# Shaping a nanobody against a DUF4325 domain-containing protein

Target, a DUF4325 domain-containing protein from Nitrospinota: MKIKLAEVIGEQLASIDDGKKLFDLLMPVMKEKQNAVLDLSGVKTLLTPFLHGGIGPLFDFYDKGMIMARLSIANASAEQLKKINEYIDNTDRRDTQSTHREIMEDLFDEDDLNDLGM

Starting nanobody: QVQLQESGGGLVQAGGSLRLSCAASGSVSSDAFWTWYRQAPGKQREWVATMDPGGPLEYASSVEGRFTLSRDNAKNTVYLQMNSLKPEDTAVYYCNLSSLDDNYWGQGTQVTVSS

The two are predicted to dock like this:
Amino acid sequence: MKIKLAEVIGEQLASIDDGKKLFDLLMPVMKEKQNAVLDLSGVKTLLTPFLHGGIGPLFDFYDKGMIMARLSIANASAEQLKKINEYIDNTDRRDTQSTHREIMEDLFDEDDLNDLGM
Amino acid sequence: QVQLQESGGGLVQAGGSLRLSCAASGSVSSDAFWTWYRQAPGKQREWVATMDPGGPLEYASSVEGRFTLSRDNAKNTVYLQMNSLKPEDTAVYYCNLSSLDDNYWGQGTQVTVSS
């Protein structure tokens, strides 16, 4: 599924509420185990609150590995891509640190850490 | 519920400075973003600056280097220090506080920069 963000949501992607529109599009794709392409053509502003509304809630259900496997970025500037990657990495780190079981697995086992309902 | 009150707007000559304040009444969630927007007459609302939860700051290119966000956690207040003001900065400035669960707006404060 290709999502042209500037056409579907807007050119200034600055708010959590606009991000929730993206989340509503992505959640069915994730549930159906399908792929989404976020097309940033025409996007003039891409801010962390938007990513927090759109991508952040996916971490309640999926880990970084699954999100990155399903989600692709097209036509992004280097700055835009860096912002998306930094958001995902920061959110994954925060989520991972809150999970006691994952901390224990880091100490004793190199098996797949994604078995937390993925 | 949270209420936001902006203050510090006014009339200033070009090259001057103003400090805007946005005070929140009530409990602010830990995932909240503090954002300043502005809107000039007849124009769409424009993003100015954002403070992410935990500290990162982002500025619109038109204000970067001239405007500075800061926060007083004890007062639940964010500030926008606006230096080297230009007539193009004339607008109503709005404070926004948003999280996944909440979205609050202030009523706005007028900034007018005379040439």

The site combines target helices and loops, with a largely nonpolar patch formed by Ile16, Thr48, Pro49 and His52. Binder Phe33, in CDR1, lies against this patch. CDR2 reaches target Thr48, Pro49 and Lys83, CDR3 meets target Asp17, Lys20 and His52, and framework Trp47 rests on target Thr45 and Leu47. Numbering is sequential along each chain, without an antibody scheme.

All structures and changes in binding here are computed predictions, not experimental observations.

## The central patch and CDR3

Problem: What happens with tyrosine in place of binder Phe33 and leucine in place of Ser99?

Solution: The variant ranks far worse than the start. No reliable pose emerges to compare with the original. A hydroxyl may be hard to accommodate on the nonpolar patch, but this trial cannot separate the substitutions.

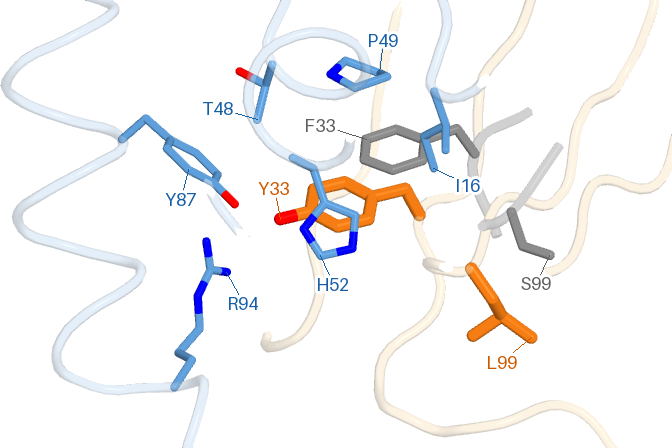
Tyr33 and Leu99 with target Ile16, Pro49 and His52; old side chains are gray, new ones orange and target residues blue. Each close-up shows one of several predicted models, with close polar atoms joined by dashes; the text counts only contacts that most of the models share.

Problem: How does the binder fare with glutamate in place of both Ser98 and Asp101?

Solution: It outperforms the start in silico, and both substitutions carry forward. Ser98 only grazes target Ile16, whereas Glu98 lies against target Ser15 and Ile16 and hydrogen-bonds to the backbone of Ile16 and Asp17. These bonds plausibly outweigh repulsion from Asp17. Position 101 makes no lasting contact either way, though neither substitution is tested alone.

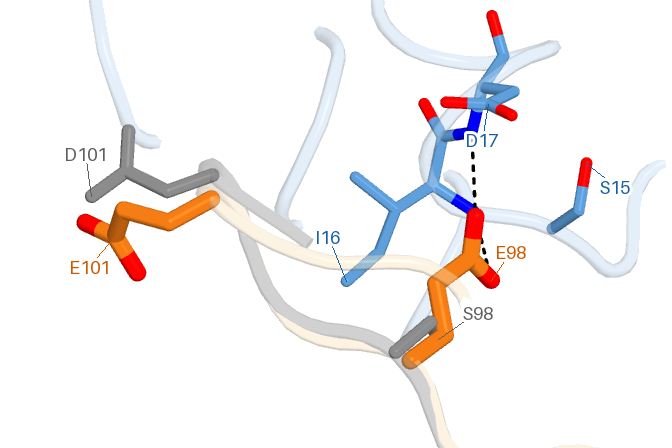
Glu98 and Glu101 with target Ser15, Ile16 and Asp17.

Problem: What about asparagine in place of binder Phe33, isoleucine in place of Thr50 and histidine in place of Leu100?

Solution: This ranks far worse than the best design so far. The nanobody docks differently, with Asn33 keeping only target Pro49. Position 100 leaves target Lys20 and His52 for Lys44 and Thr45. Losing two hydrophobic side chains may undo the original arrangement.

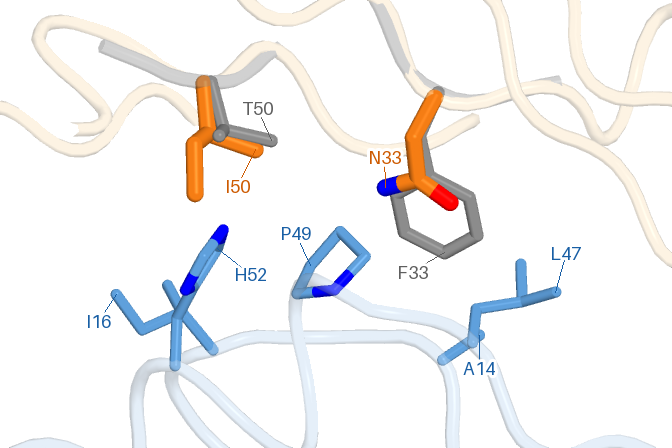
Asn33 and Ile50 with target Ile16 and Pro49, the old binder overlaid on the new pose.

Problem: What follows from glutamate in place of binder Leu100 and arginine in place of Asn103?

Solution: The pair underperforms heavily in silico, with no dependable pose. Previously, Leu100 touches target His52 and forms a backbone hydrogen bond with Lys20, while Asn103 bonds to target Asp17. The new charges look complementary to Lys20 and Asp17, but apparently cannot replace those contacts.

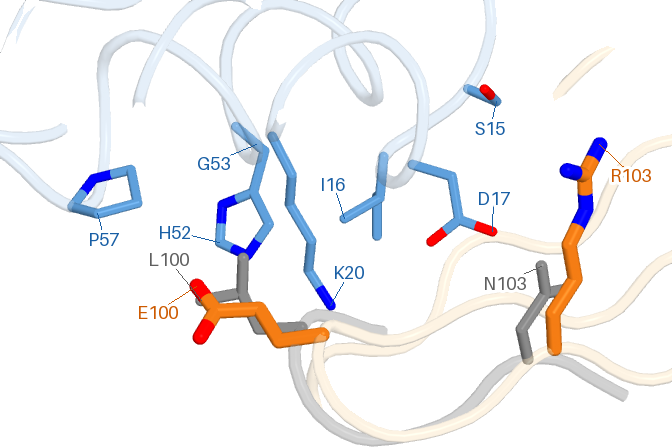
Glu100 and Arg103 with target Asp17, Lys20 and His52.

Problem: How do isoleucine in place of binder Phe33, glutamine in place of Asp52 and phenylalanine in place of Leu100 fare?

Solution: Together they rank far worse. Phe100 spreads across target Ile16, Lys20, His52, Gly53 and Pro57, but Ile33 loses target Thr48 and His52, and Gln52 loses aspartate's hydrogen bond to Thr48. Broader CDR3 contact seemingly does not compensate.

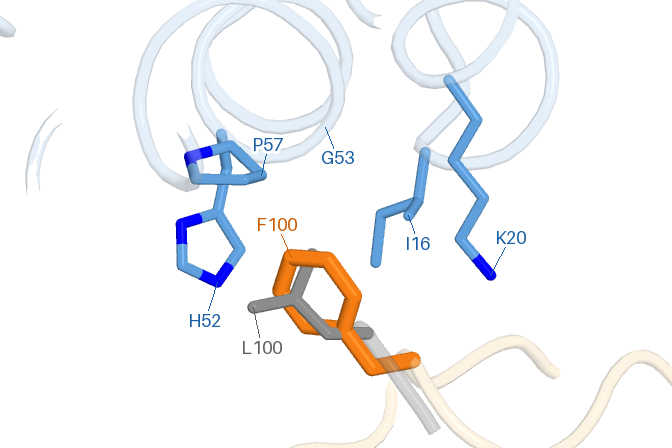
Phe100 with target Ile16, Lys20, His52, Gly53 and Pro57.

Problem: And lysine in place of binder Ser99, with phenylalanine in place of Leu100?

Solution: The design ranks worse. Lys99, like serine, only brushes target Ile16. Phe100 keeps the backbone bond and touches target Ile16, Lys20 and Pro57, but loses His52. Either that loss or the added charge could be responsible.

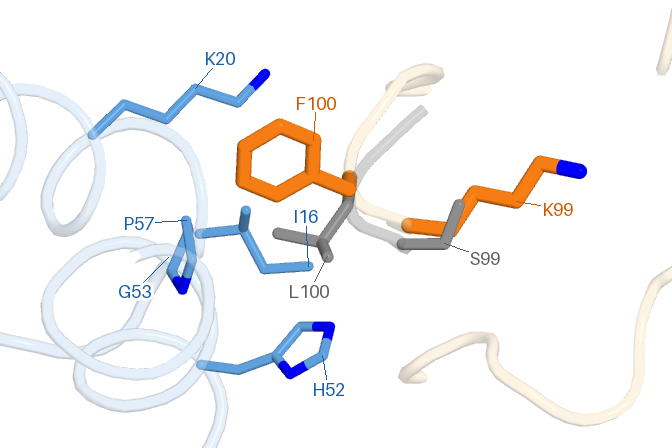
Phe100 and Lys99 with target Ile16, Lys20, His52 and Pro57.

Problem: What does glutamate in place of both binder Asp52 and Leu100 do?

Solution: The ranking is far worse, and the docking becomes uncertain. Asp52's bond to target Thr48 and Leu100's contact with target His52 are both at stake. Both trials containing Glu100 lack a settled pose, suggesting, without isolating the cause, that an acid fits poorly there.

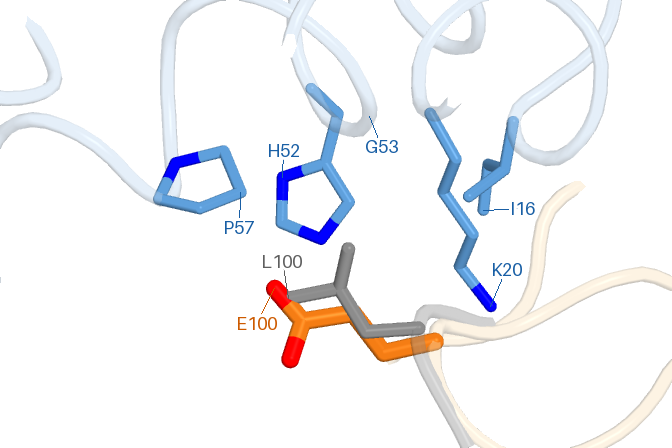
Glu100 with target Ile16, Lys20 and His52.

## Around target Pro49

Problem: What is the effect of alanine in place of binder Phe33?

Solution: This alone underperforms by a wide margin in silico, leaving no credible pose. A methyl group presumably cannot span target Ile16, Thr48, Pro49 and His52 as the ring does.

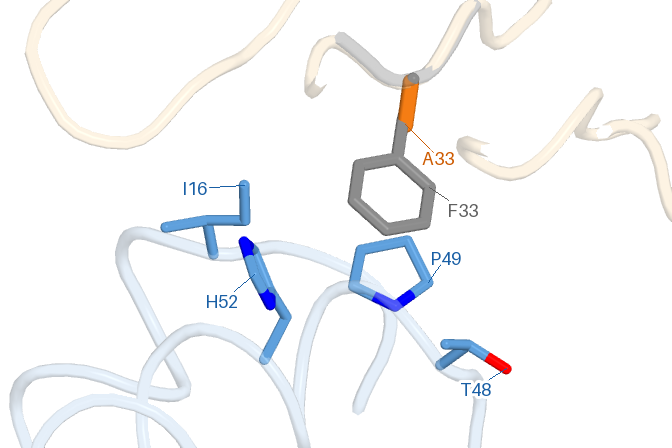
Ala33 with target Ile16, Thr48, Pro49 and His52, overlaid on the earlier pose.

Problem: How does leucine in place of binder Thr50 compare?

Solution: It ranks better and joins the best design so far. Threonine scarcely reaches target Leu47 and Pro49, while leucine nestles against both. A longer, nonpolar side chain probably suits these hydrophobic neighbours, even though binder Asp52 loses its close contact with target Thr48.

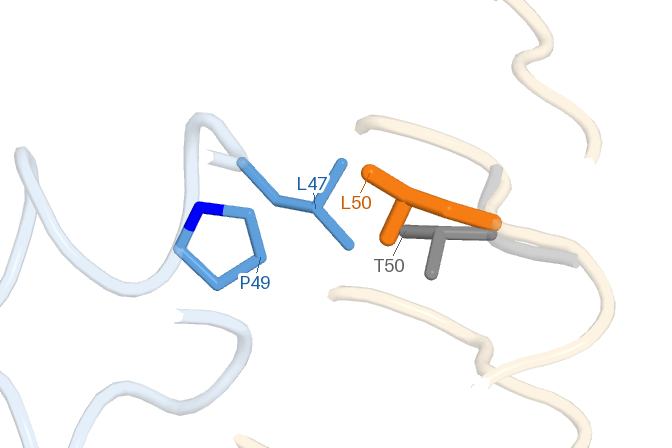
Leu50 with target Leu47 and Pro49.

Problem: What comes of methionine in place of binder Phe33, tryptophan in place of Leu50 and isoleucine in place of Leu100?

Solution: The combination ranks far worse and cannot be placed reliably. The original residues cover the central patch and target Leu47. All three replacements remain hydrophobic, so shape appears to matter as well.

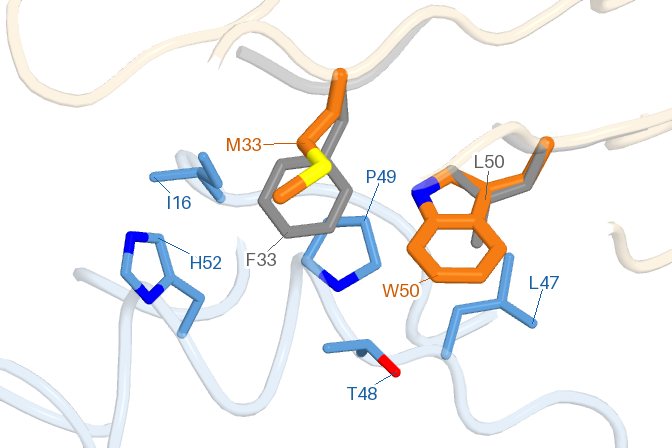
Met33 and Trp50 with target Leu47, Pro49 and His52, overlaid on the earlier pose.

Problem: What about leucine in place of binder Phe33?

Solution: It underperforms greatly in silico. With no trustworthy pose, even this sizeable hydrophobic residue seems unable to stand in for phenylalanine. A flat aromatic face likely fits better against the rings of target Pro49 and His52.

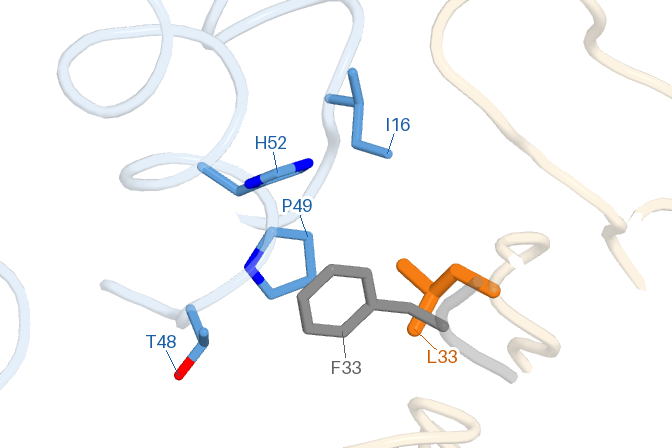
Leu33 with target Ile16, Thr48, Pro49 and His52.

Problem: How does the binder respond to valine in place of Phe33 and tyrosine in place of Glu98?

Solution: It ranks far worse, its placement unresolved. The substitutions remove both the central ring and the carboxylate that bonds to the target backbone at Ile16 and Asp17. Their separate costs are unknown.

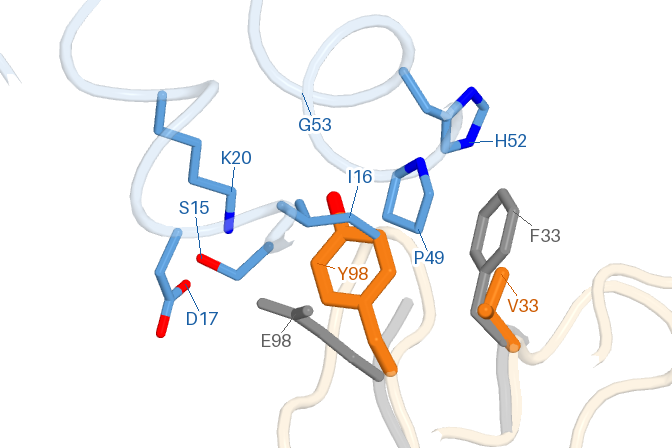
Tyr98 and Val33 with target Ile16, Asp17 and Pro49, overlaid on the earlier pose.

## CDR2 and its neighbouring loops

Problem: What happens with aspartate in place of binder Leu50 and leucine in place of Asp52?

Solution: A far worse ranking results, without a convincing pose. Asp52 only skims target Thr48 beforehand, whereas Leu50 sits against target Leu47 and Pro49. Putting a charge beside that nonpolar pair is a plausible cause, though not an isolated one.

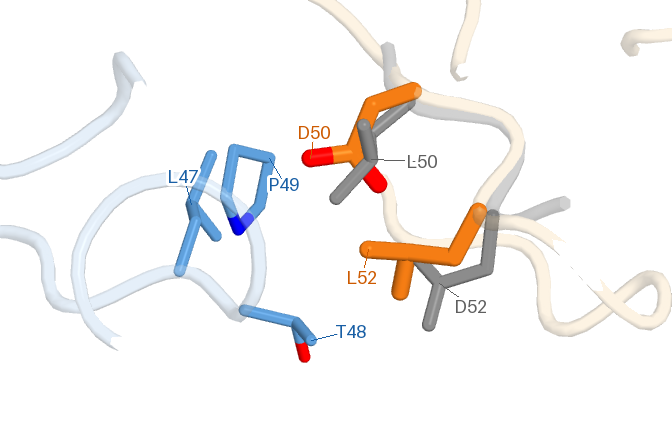
Asp50 and Leu52 with target Leu47, Thr48 and Pro49, overlaid on the earlier pose.

Problem: What about isoleucine in place of binder Val28, glutamate in place of Asp52 and asparagine in place of Ser99?

Solution: This outperforms the best design so far in silico, and all three are kept. Glu52 touches and hydrogen-bonds to target Thr48, which the shorter aspartate hardly reaches. Position 28 still makes no steady contact, and 99 still only grazes target Ile16. Glutamate's reach may explain the gain, but the others could contribute.

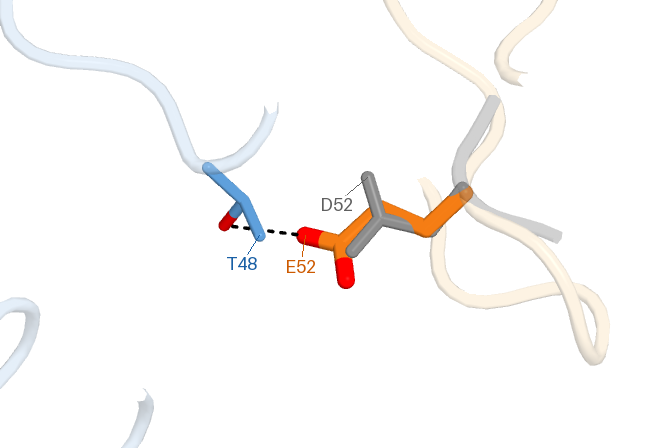
Glu52 with target Thr48.

Problem: How do isoleucine in place of binder Phe33, valine in place of Glu98 and glutamate in place of Asn99 compare?

Solution: They rank far worse. The pose shifts, Ile33 lacks the ring's contacts with target Ile16 and His52, and Glu99 has no steady partner. Val98 touches target Ile16 without glutamate's hydrogen bonds. Binder Leu100 also loses its contacts, and a new bond from binder Tyr37 to the backbone of target Ala14 apparently cannot compensate.

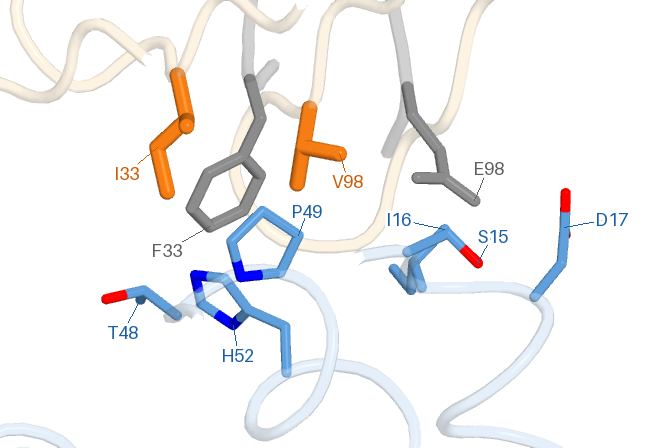
Ile33 and Val98 with target Ile16, Asp17, Pro49 and His52.

Problem: What does phenylalanine in place of binder Leu50 do?

Solution: It underperforms sharply in silico. The ring retains target Leu47 and Pro49 and adds Thr48, so the contacts alone do not explain this. It may be too bulky or rigid for the space.

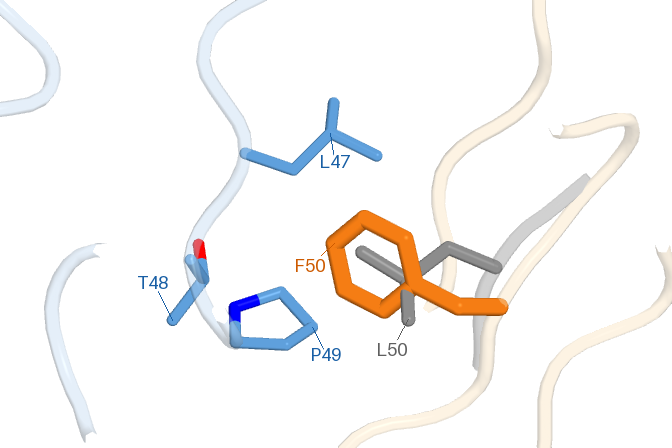
Phe50 with target Leu47, Thr48 and Pro49.

Problem: How does tyrosine in place of binder Glu58 fare?

Solution: It ranks worse. Glutamate forms a salt bridge with target Lys83, while tyrosine finds no lasting partner, suggesting that the charge pair is useful.

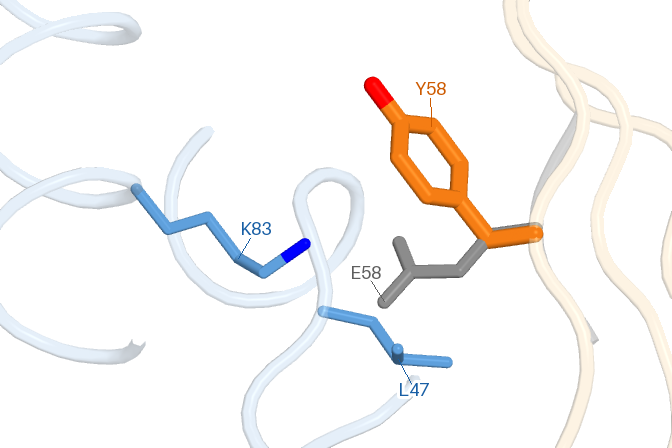
Tyr58 with target Leu47 and Lys83.

## The whole interface

The best design overall carries Ile28, Leu50, Glu52, Glu98, Asn99 and Glu101. It ranks far better than the start, with a confidently predicted interface.

Final nanobody: QVQLQESGGGLVQAGGSLRLSCAASGSISSDAFWTWYRQAPGKQREWVALMEPGGPLEYASSVEGRFTLSRDNAKNTVYLQMNSLKPEDTAVYYCNLENLEDNYWGQGTQVTVSS

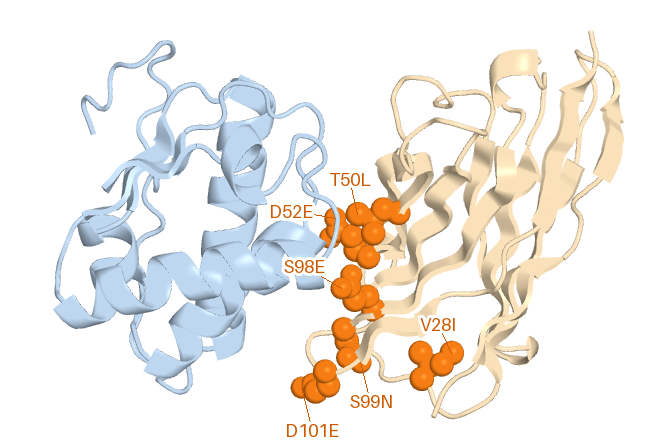
The final complex, with the target pale blue, the binder pale orange and side chains differing from the start as orange spheres.

The predictions favor binder Phe33 on the central patch, a medium-sized aliphatic Leu50 against target Leu47 and Pro49, and Leu100 beside target His52. Around this core they favor glutamates with specific partners: Glu58 with target Lys83 and, on evidence from combined substitutions, Glu52 with target Thr48 and Glu98 with the target backbone at Ile16 and Asp17. Binder Asn103 bonds to target Asp17, while framework Tyr37, Arg45 and Trp47 add support that these trials do not probe.

The predictions disfavor shrinking binder Phe33, placing an aromatic ring at 50 or trading Glu58 for tyrosine. Less directly, they disfavor acids at 50 or 100. Fit appears to matter more here than simply touching more of the target.